Binding a bacterial PIN-like protein with two helices

The site on this bacterial DUF5615 family PIN-like protein poses a problem of mixed chemistry. Its helices, strand and loops present hydrocarbon side chains alongside charges and backbone polar groups, and a partner must make up for the water it displaces from the polar ones. The partner here is a 66-residue minibinder.

Target sequence: MKIRFQADADLNQIIVLATIRNEPAIDFQTSFAGGLVGLKDKDVLALAAKDKRVLVTHDRRTMPKYFYEFITADKSPGLIVIPQYLSIASAVENLILLWSATDDSEWINRICFLPL

Starting binder: SEDMRLMLAQAGELEALLIQGVRDRAAGTGDKGQEQRGIAAFRQFISNLIEWNTIFIDRAEALKAQ

Modelled complex:
């Protein structure tokens, strides 16, 4: 099945909205809709996993460490890290490419750093 | 390529962070065996991460070439 995305609270909402606008078939949940605002990183990972969504974040400093710790005991649908310096256009293009080129099963316990 | 170089740099930063965390904990306990097993586990995770990201980069390049 295709990837379903979960935006972390720190992800630029313009990336979420532009991704949906350019490819309306993509299921990309906002941090507000997912109930992620105000949660700690390991709780964010647990909620994304419960909802079977790949977590998308700007936090390259601490989220990858918590992801590693999370997958020692639990199954994660995956993590995508987008650096703050990456343009919105490039982030959107990369997310659509990943969505097009992969299935959700390939992402279990996997992390990807953008840009591609 | 630039994309591969950036990915390797990010993976290296993550590896350094994870290894430092293991060493800090080991310094508190003196358990050298647990330190070495923790470092080996993190290096395997980083190796798998690099392999996966390389696959994603290669697929993206192939799609752009179509």
């Amino acid at each position: 099945m295709k990837i379903r995305f979960q935006a972390d609270a720190d992800l630029n909402q313009i990336i979420v909205l532009a991704t949906i606008r350019n490819e309306p078939a993509i299921d990309f949940q906002t941090s507000f809709a997912g109930g992620l605002v105000g949660l700690k990183d390991k709780d964010v990972l647990a909620l994304a996993a419960k909802d079977k969504r790949v977590l998308v974040t700007h936090d390259r400093r601490t989220m990858p460490k918590y992801f590693y710790e999370f997958i020692t005991a639990d199954k994660s649908p995956g993590l995508i890290v987008i650096p703050q310096y990456l343009s919105i256009a490039s982030a959107v293009e990369n997310l659509i490419l990943l969505w097009s080129a992969t299935d959700d099963s390939e992402w279990i316990n996997r992390i990807c750093f953008l840009p591609l | 390529s630039e994309d591969m170089r950036l990915m390797l740099a990010q993976a290296g930063e993550l590896e350094a962070l994870l290894i430092q965390g293991v060493r800090d904990r080991a310094a508190g306990t003196g358990d050298k065996g647990q330190e070495q097993r923790g470092i080996a586990a993190f290096r395997q995770f980083i190796s798998n991460l690099i392999e996966w990201n390389t696959i994603f980069i290669d697929r993206a390049e192939a799609l752009k070439a179509q």

All structures are computed, and every change in binding is a model's prediction rather than a measurement. Each step makes one or two swaps in the reference, the best binder so far, which is replaced only when a variant outranks it.

Step 1 makes F56Y in the binder's second helix, where phenylalanine lies against target L98, T102, W107 and C112. In predicted binding, the advantage goes to the reference. The variant cannot be placed reliably; the added hydroxyl may be costly to bury in this largely nonpolar patch.

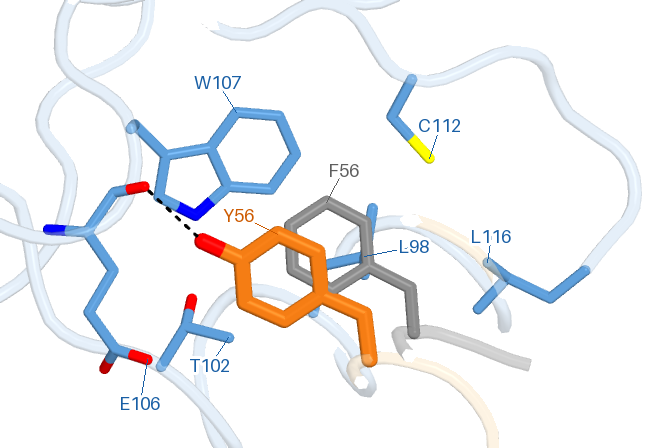
F56Y, with the old side chain gray, the new one orange and target residues, including L98, W107 and C112, blue. Dashes in these pictures mark polar contacts in a single prediction; the text follows the consensus of the predictions, so the two can differ.

Step 2 combines Q10R and L49A. Binder Q10, in the first helix, touches target F113 and hydrogen-bonds to the L114 backbone, while binder L49 covers target I111 and F113. The modelled grip loosens. No dependable pose emerges, and either the longer, charged side chain or the lost hydrocarbon could be responsible.

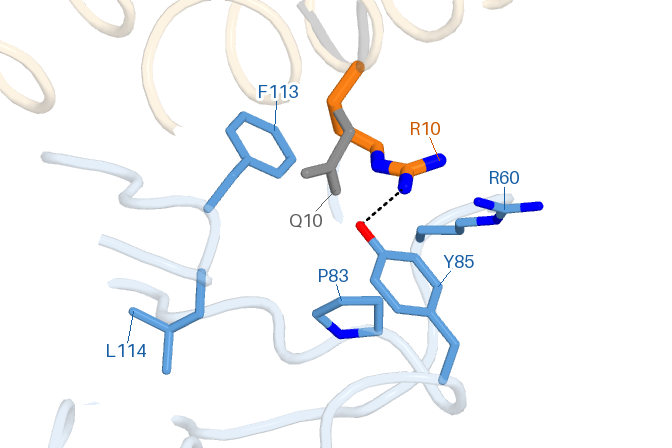
Q10R beside target R60, F113 and L114.

Step 3, R59S, replaces an arginine that pairs with target E106 and hydrogen-bonds to the A101 backbone. Binding is predicted to be weaker than the reference's. The variant's position is uncertain, but short, neutral serine probably cannot supply those links.

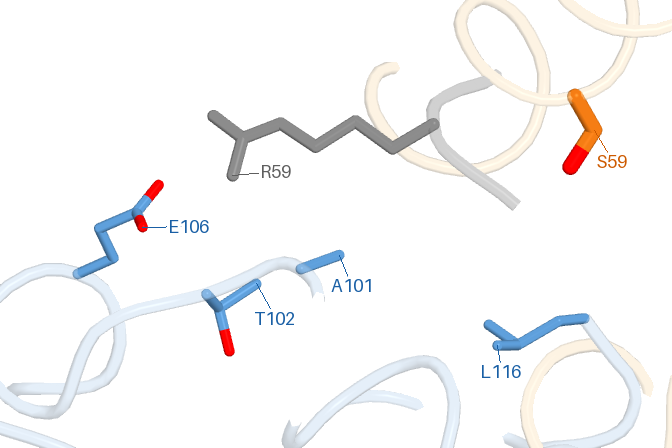
R59S laid onto the earlier pose, near target A101 and E106.

Step 4 makes F42V and K64R in the second helix. The phenylalanine rests on target Y68, and the lysine only grazes target E93 and L97. The predicted advantage goes to the variant by a wide margin, and it becomes the reference. Valine still meets Y68, while arginine forms a salt bridge with E93 and a hydrogen bond to the target's L116 backbone. Arginine's ability to engage two partners may explain the gain, though neither swap is tested alone.

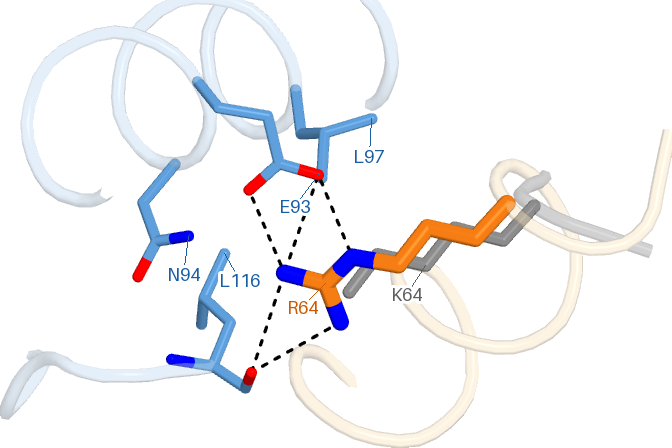
K64R among target E93, L97 and L116.

Step 5 is G38D, at a second-helix glycine with no lasting target contact. The computed grip neither tightens nor loosens. Aspartate finds no steady partner either, which likely explains the indifference.

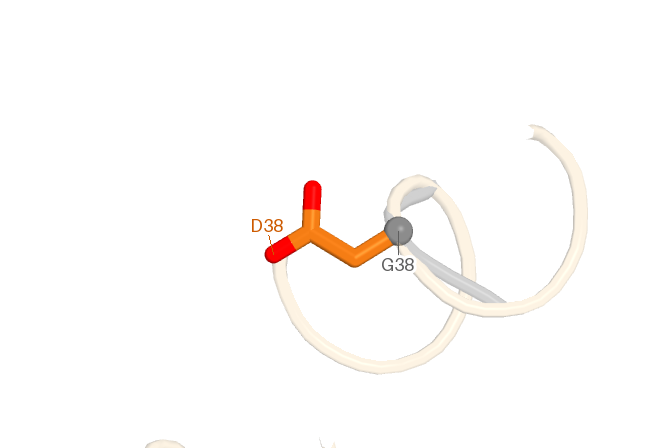
G38D, with no target residue near enough to draw.

Step 6, G21D, changes a first-helix glycine that also lacks a regular partner. Predicted binding is on par with the reference. The aspartate forms a salt bridge with target K65 but also approaches target E69, so attraction and repulsion may cancel.

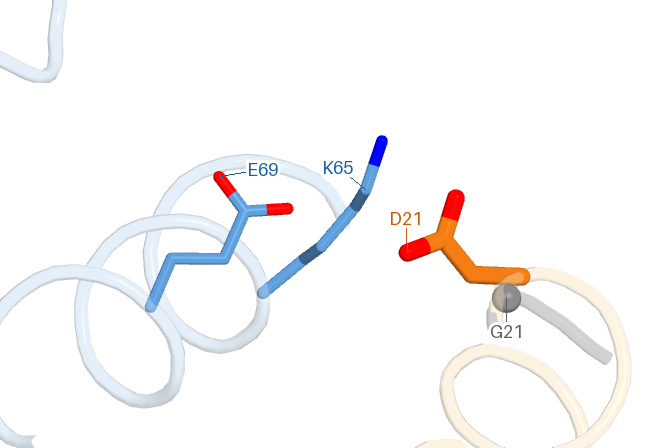
G21D near target K65 and E69.

Step 7 makes F56L, returning to the ring that meets target L98, T102, W107 and C112. The variant has the predicted advantage and becomes the reference. Leucine keeps all those contacts except T102, which binder W52 now reaches, and binder L63 gains target A101. A smaller, still nonpolar side chain may let its neighbours settle closer.

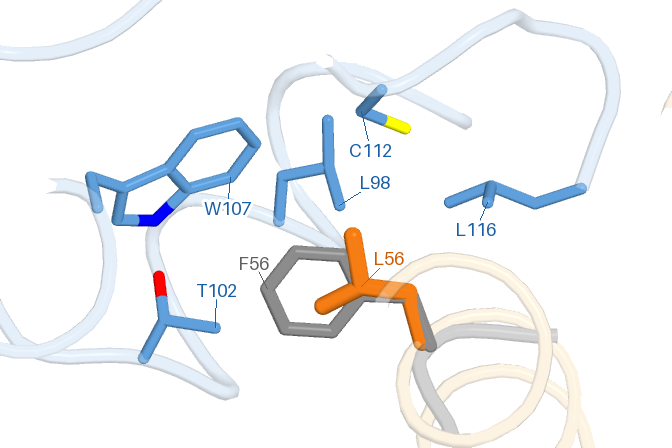
F56L against target L98, T102, W107 and C112.

Step 8 pairs W52R with R64Y. The tryptophan lies across target T102, E106, W107 and R110, and the arginine engages target E93, L97 and L116. The predicted grip loosens sharply. There is no trustworthy pose to inspect, and losing a broad aromatic face, a salt bridge or both could account for the drop.

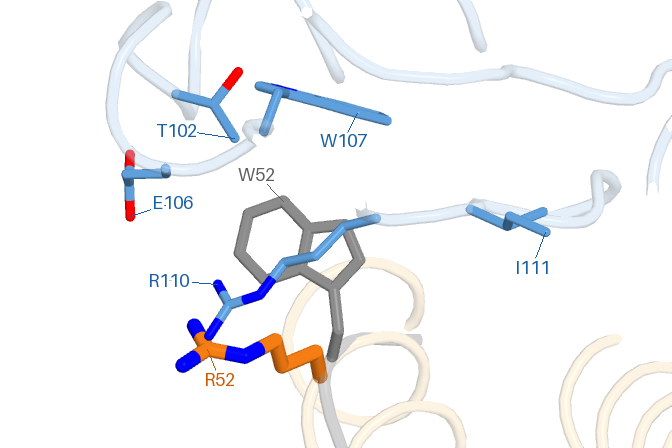
W52R laid onto the earlier pose, near target E106, W107 and R110.

Step 9 makes D3Y and L6I early in the first helix, where aspartate touches target L116 and leucine touches target P115. Computed binding matches the reference's. Tyrosine reaches both residues and hydrogen-bonds to the L116 backbone, while isoleucine keeps P115. The contacts do not explain why these additions bring no gain.

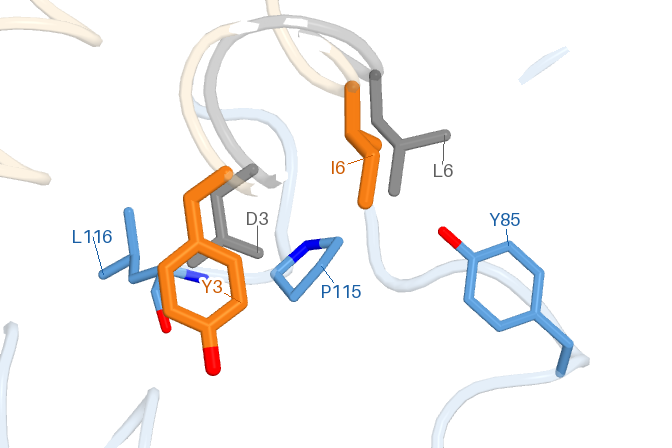
D3Y and L6I beside target Y85, P115 and L116.

Step 10 combines L14F and L18V in the first helix. Binder L14 rests on target P64, and binder L18 on target K65 and Y68. Against the reference, the prediction is a tie. Phenylalanine adds target Y68, I111 and F113, and valine keeps its partners. However, binder L17 loses target K65 and binder W52 loses target T102, perhaps offsetting the new packing.

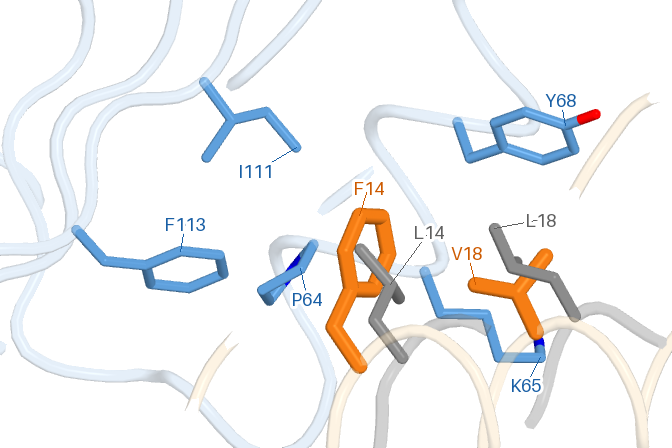
L14F and L18V with target P64, K65, Y68, I111 and F113.

Step 11, D3P, replaces the aspartate lying against target L116. The modelled grip is essentially unchanged. Proline keeps that contact, and its constrained backbone is probably tolerated this near the start of a helix.

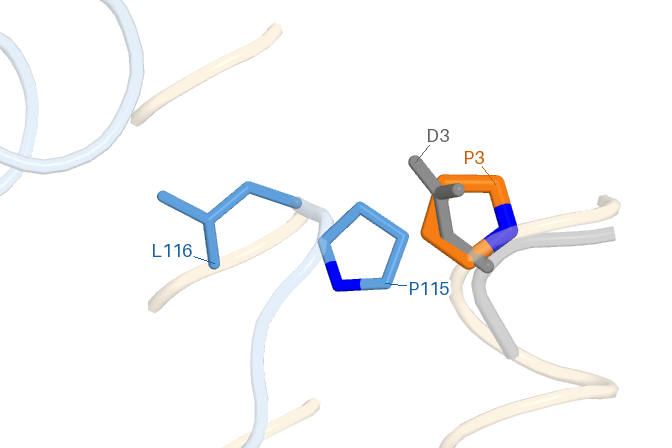
D3P beside target P115 and L116.

Step 12 makes A41Q and L56K in the second helix. The alanine brushes target Y68, while the leucine nestles against target L98, W107 and C112. Predicted binding is weaker than the reference's. Glutamine remains marginal; lysine leaves W107 and C112, touches target L98 and T102, and pairs with target E106. The salt bridge probably fails to repay the lost nonpolar contact, although A41Q may contribute.

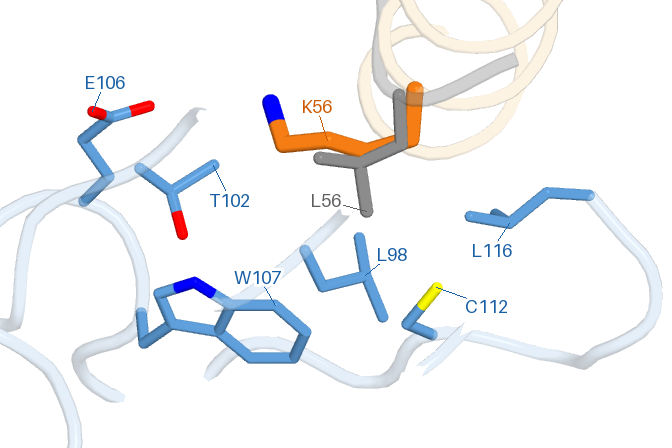
L56K among target L98, E106, W107 and C112.

Step 13 joins A41V, at that same alanine, to N53D. Binder N53 touches target C112 and hydrogen-bonds to the strand backbone at I111 and F113. The reference holds a large predicted advantage. Valine only skims target Y68, and aspartate loses the hydrogen bonds. An amide both donates and accepts such bonds whereas a carboxylate only accepts, a likely cause, though this pair does not isolate it.

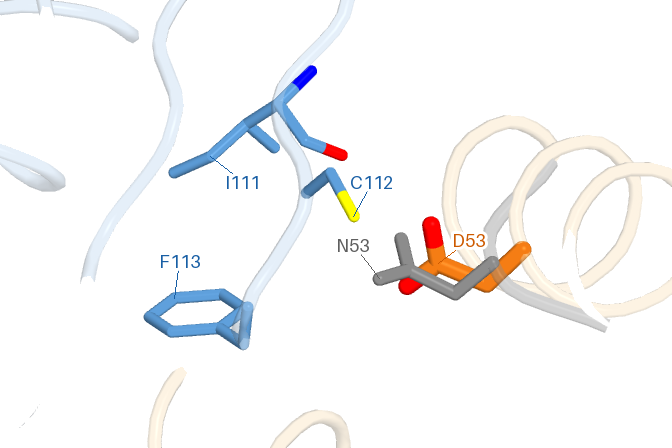
N53D beside target I111, C112 and F113.

Step 14, N53M, changes only the asparagine bonded to the target strand. The computed grip becomes far looser. Methionine makes no stable target contact, and binder L6, F45 and R64 lose their links to target P115, I111 and L116, respectively. This suggests that the amide's hydrogen bonds help align the whole interface.

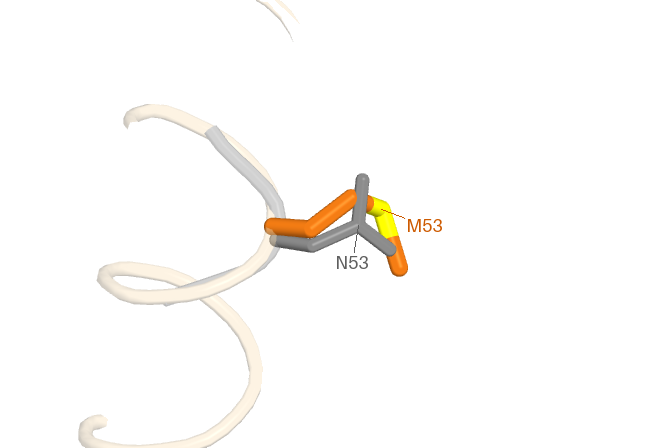
N53M, with the old binder laid onto the new pose and no target residue near enough to draw.

Step 15, D3H, revisits the aspartate next to target L116. Expected binding is level with the reference. Like tyrosine, histidine adds target P115 and a hydrogen bond to the L116 backbone, so extra contact here seems to be worth little.

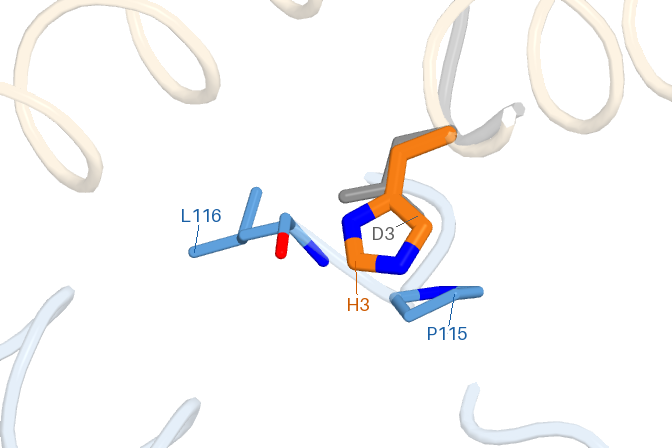
D3H beside target P115 and L116.

Step 16 makes Q20E and A26N at first-helix positions that have no persistent contact with the target. Neither variant nor reference has the predicted advantage. The new side chains also stay unengaged, presumably facing water.

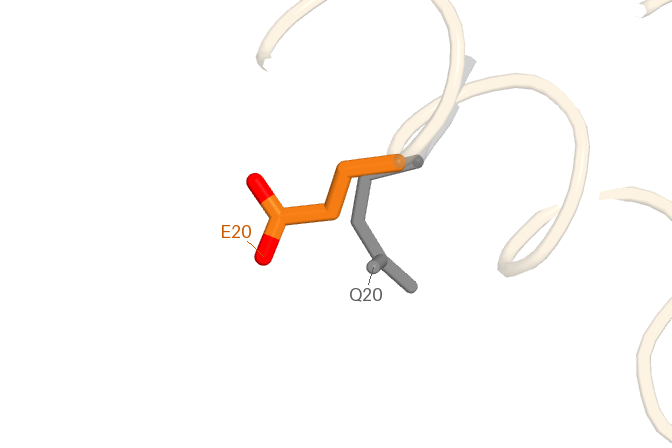
Q20E, with no target residue within drawing distance.

Step 17 combines L17K and L18R. Both binder leucines lean on target K65, and L18 also meets target Y68. The predicted grip loosens greatly. The new lysine has no steady contact, the arginine scarcely reaches target P64 and K65, and binder E13 loses its salt bridge to target R60. Positive charges probably repel K65 where leucines could cover its hydrocarbon stem, though the swaps' shares are unknown.

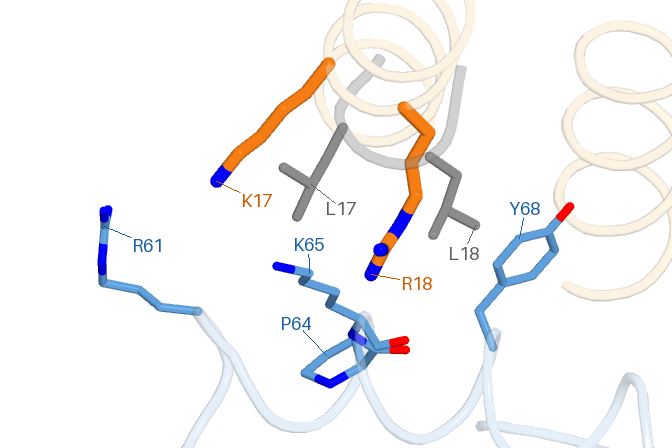
L17K and L18R near target R61, P64, K65 and Y68.

The best design overall carries F42V, F56L and K64R, and is predicted to bind far better than the start, with a confidently modelled interface.

Final binder: SEDMRLMLAQAGELEALLIQGVRDRAAGTGDKGQEQRGIAAVRQFISNLIEWNTILIDRAEALRAQ

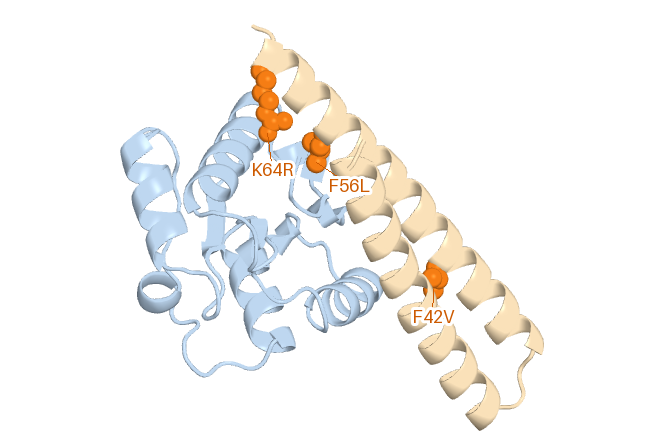
The final complex, with the target pale blue, the binder pale orange and side chains that differ from the start as orange spheres.

The predictions favor a precise polar contact set within nonpolar packing. On the binder's second helix, that means asparagine at 53 for the target's strand backbone, and leucine at 56 in preference to phenylalanine, with tyrosine and probably lysine best avoided. Arginine at 59 suits target E106. On the less direct evidence of paired swaps, they also favor binder R64 near target E93 together with binder V42, a broad aromatic at 52, and leucine at 49 over target I111 and F113.

On the binder's first helix, the predictions favor nonpolar side chains at 17 and 18, while positions 3, 6, 14, 20, 21 and 26 accept the swaps tried without benefit. The changes they most discourage are losing the amide at 53, giving up W52 and R64 together, and crowding positive charge against target K65.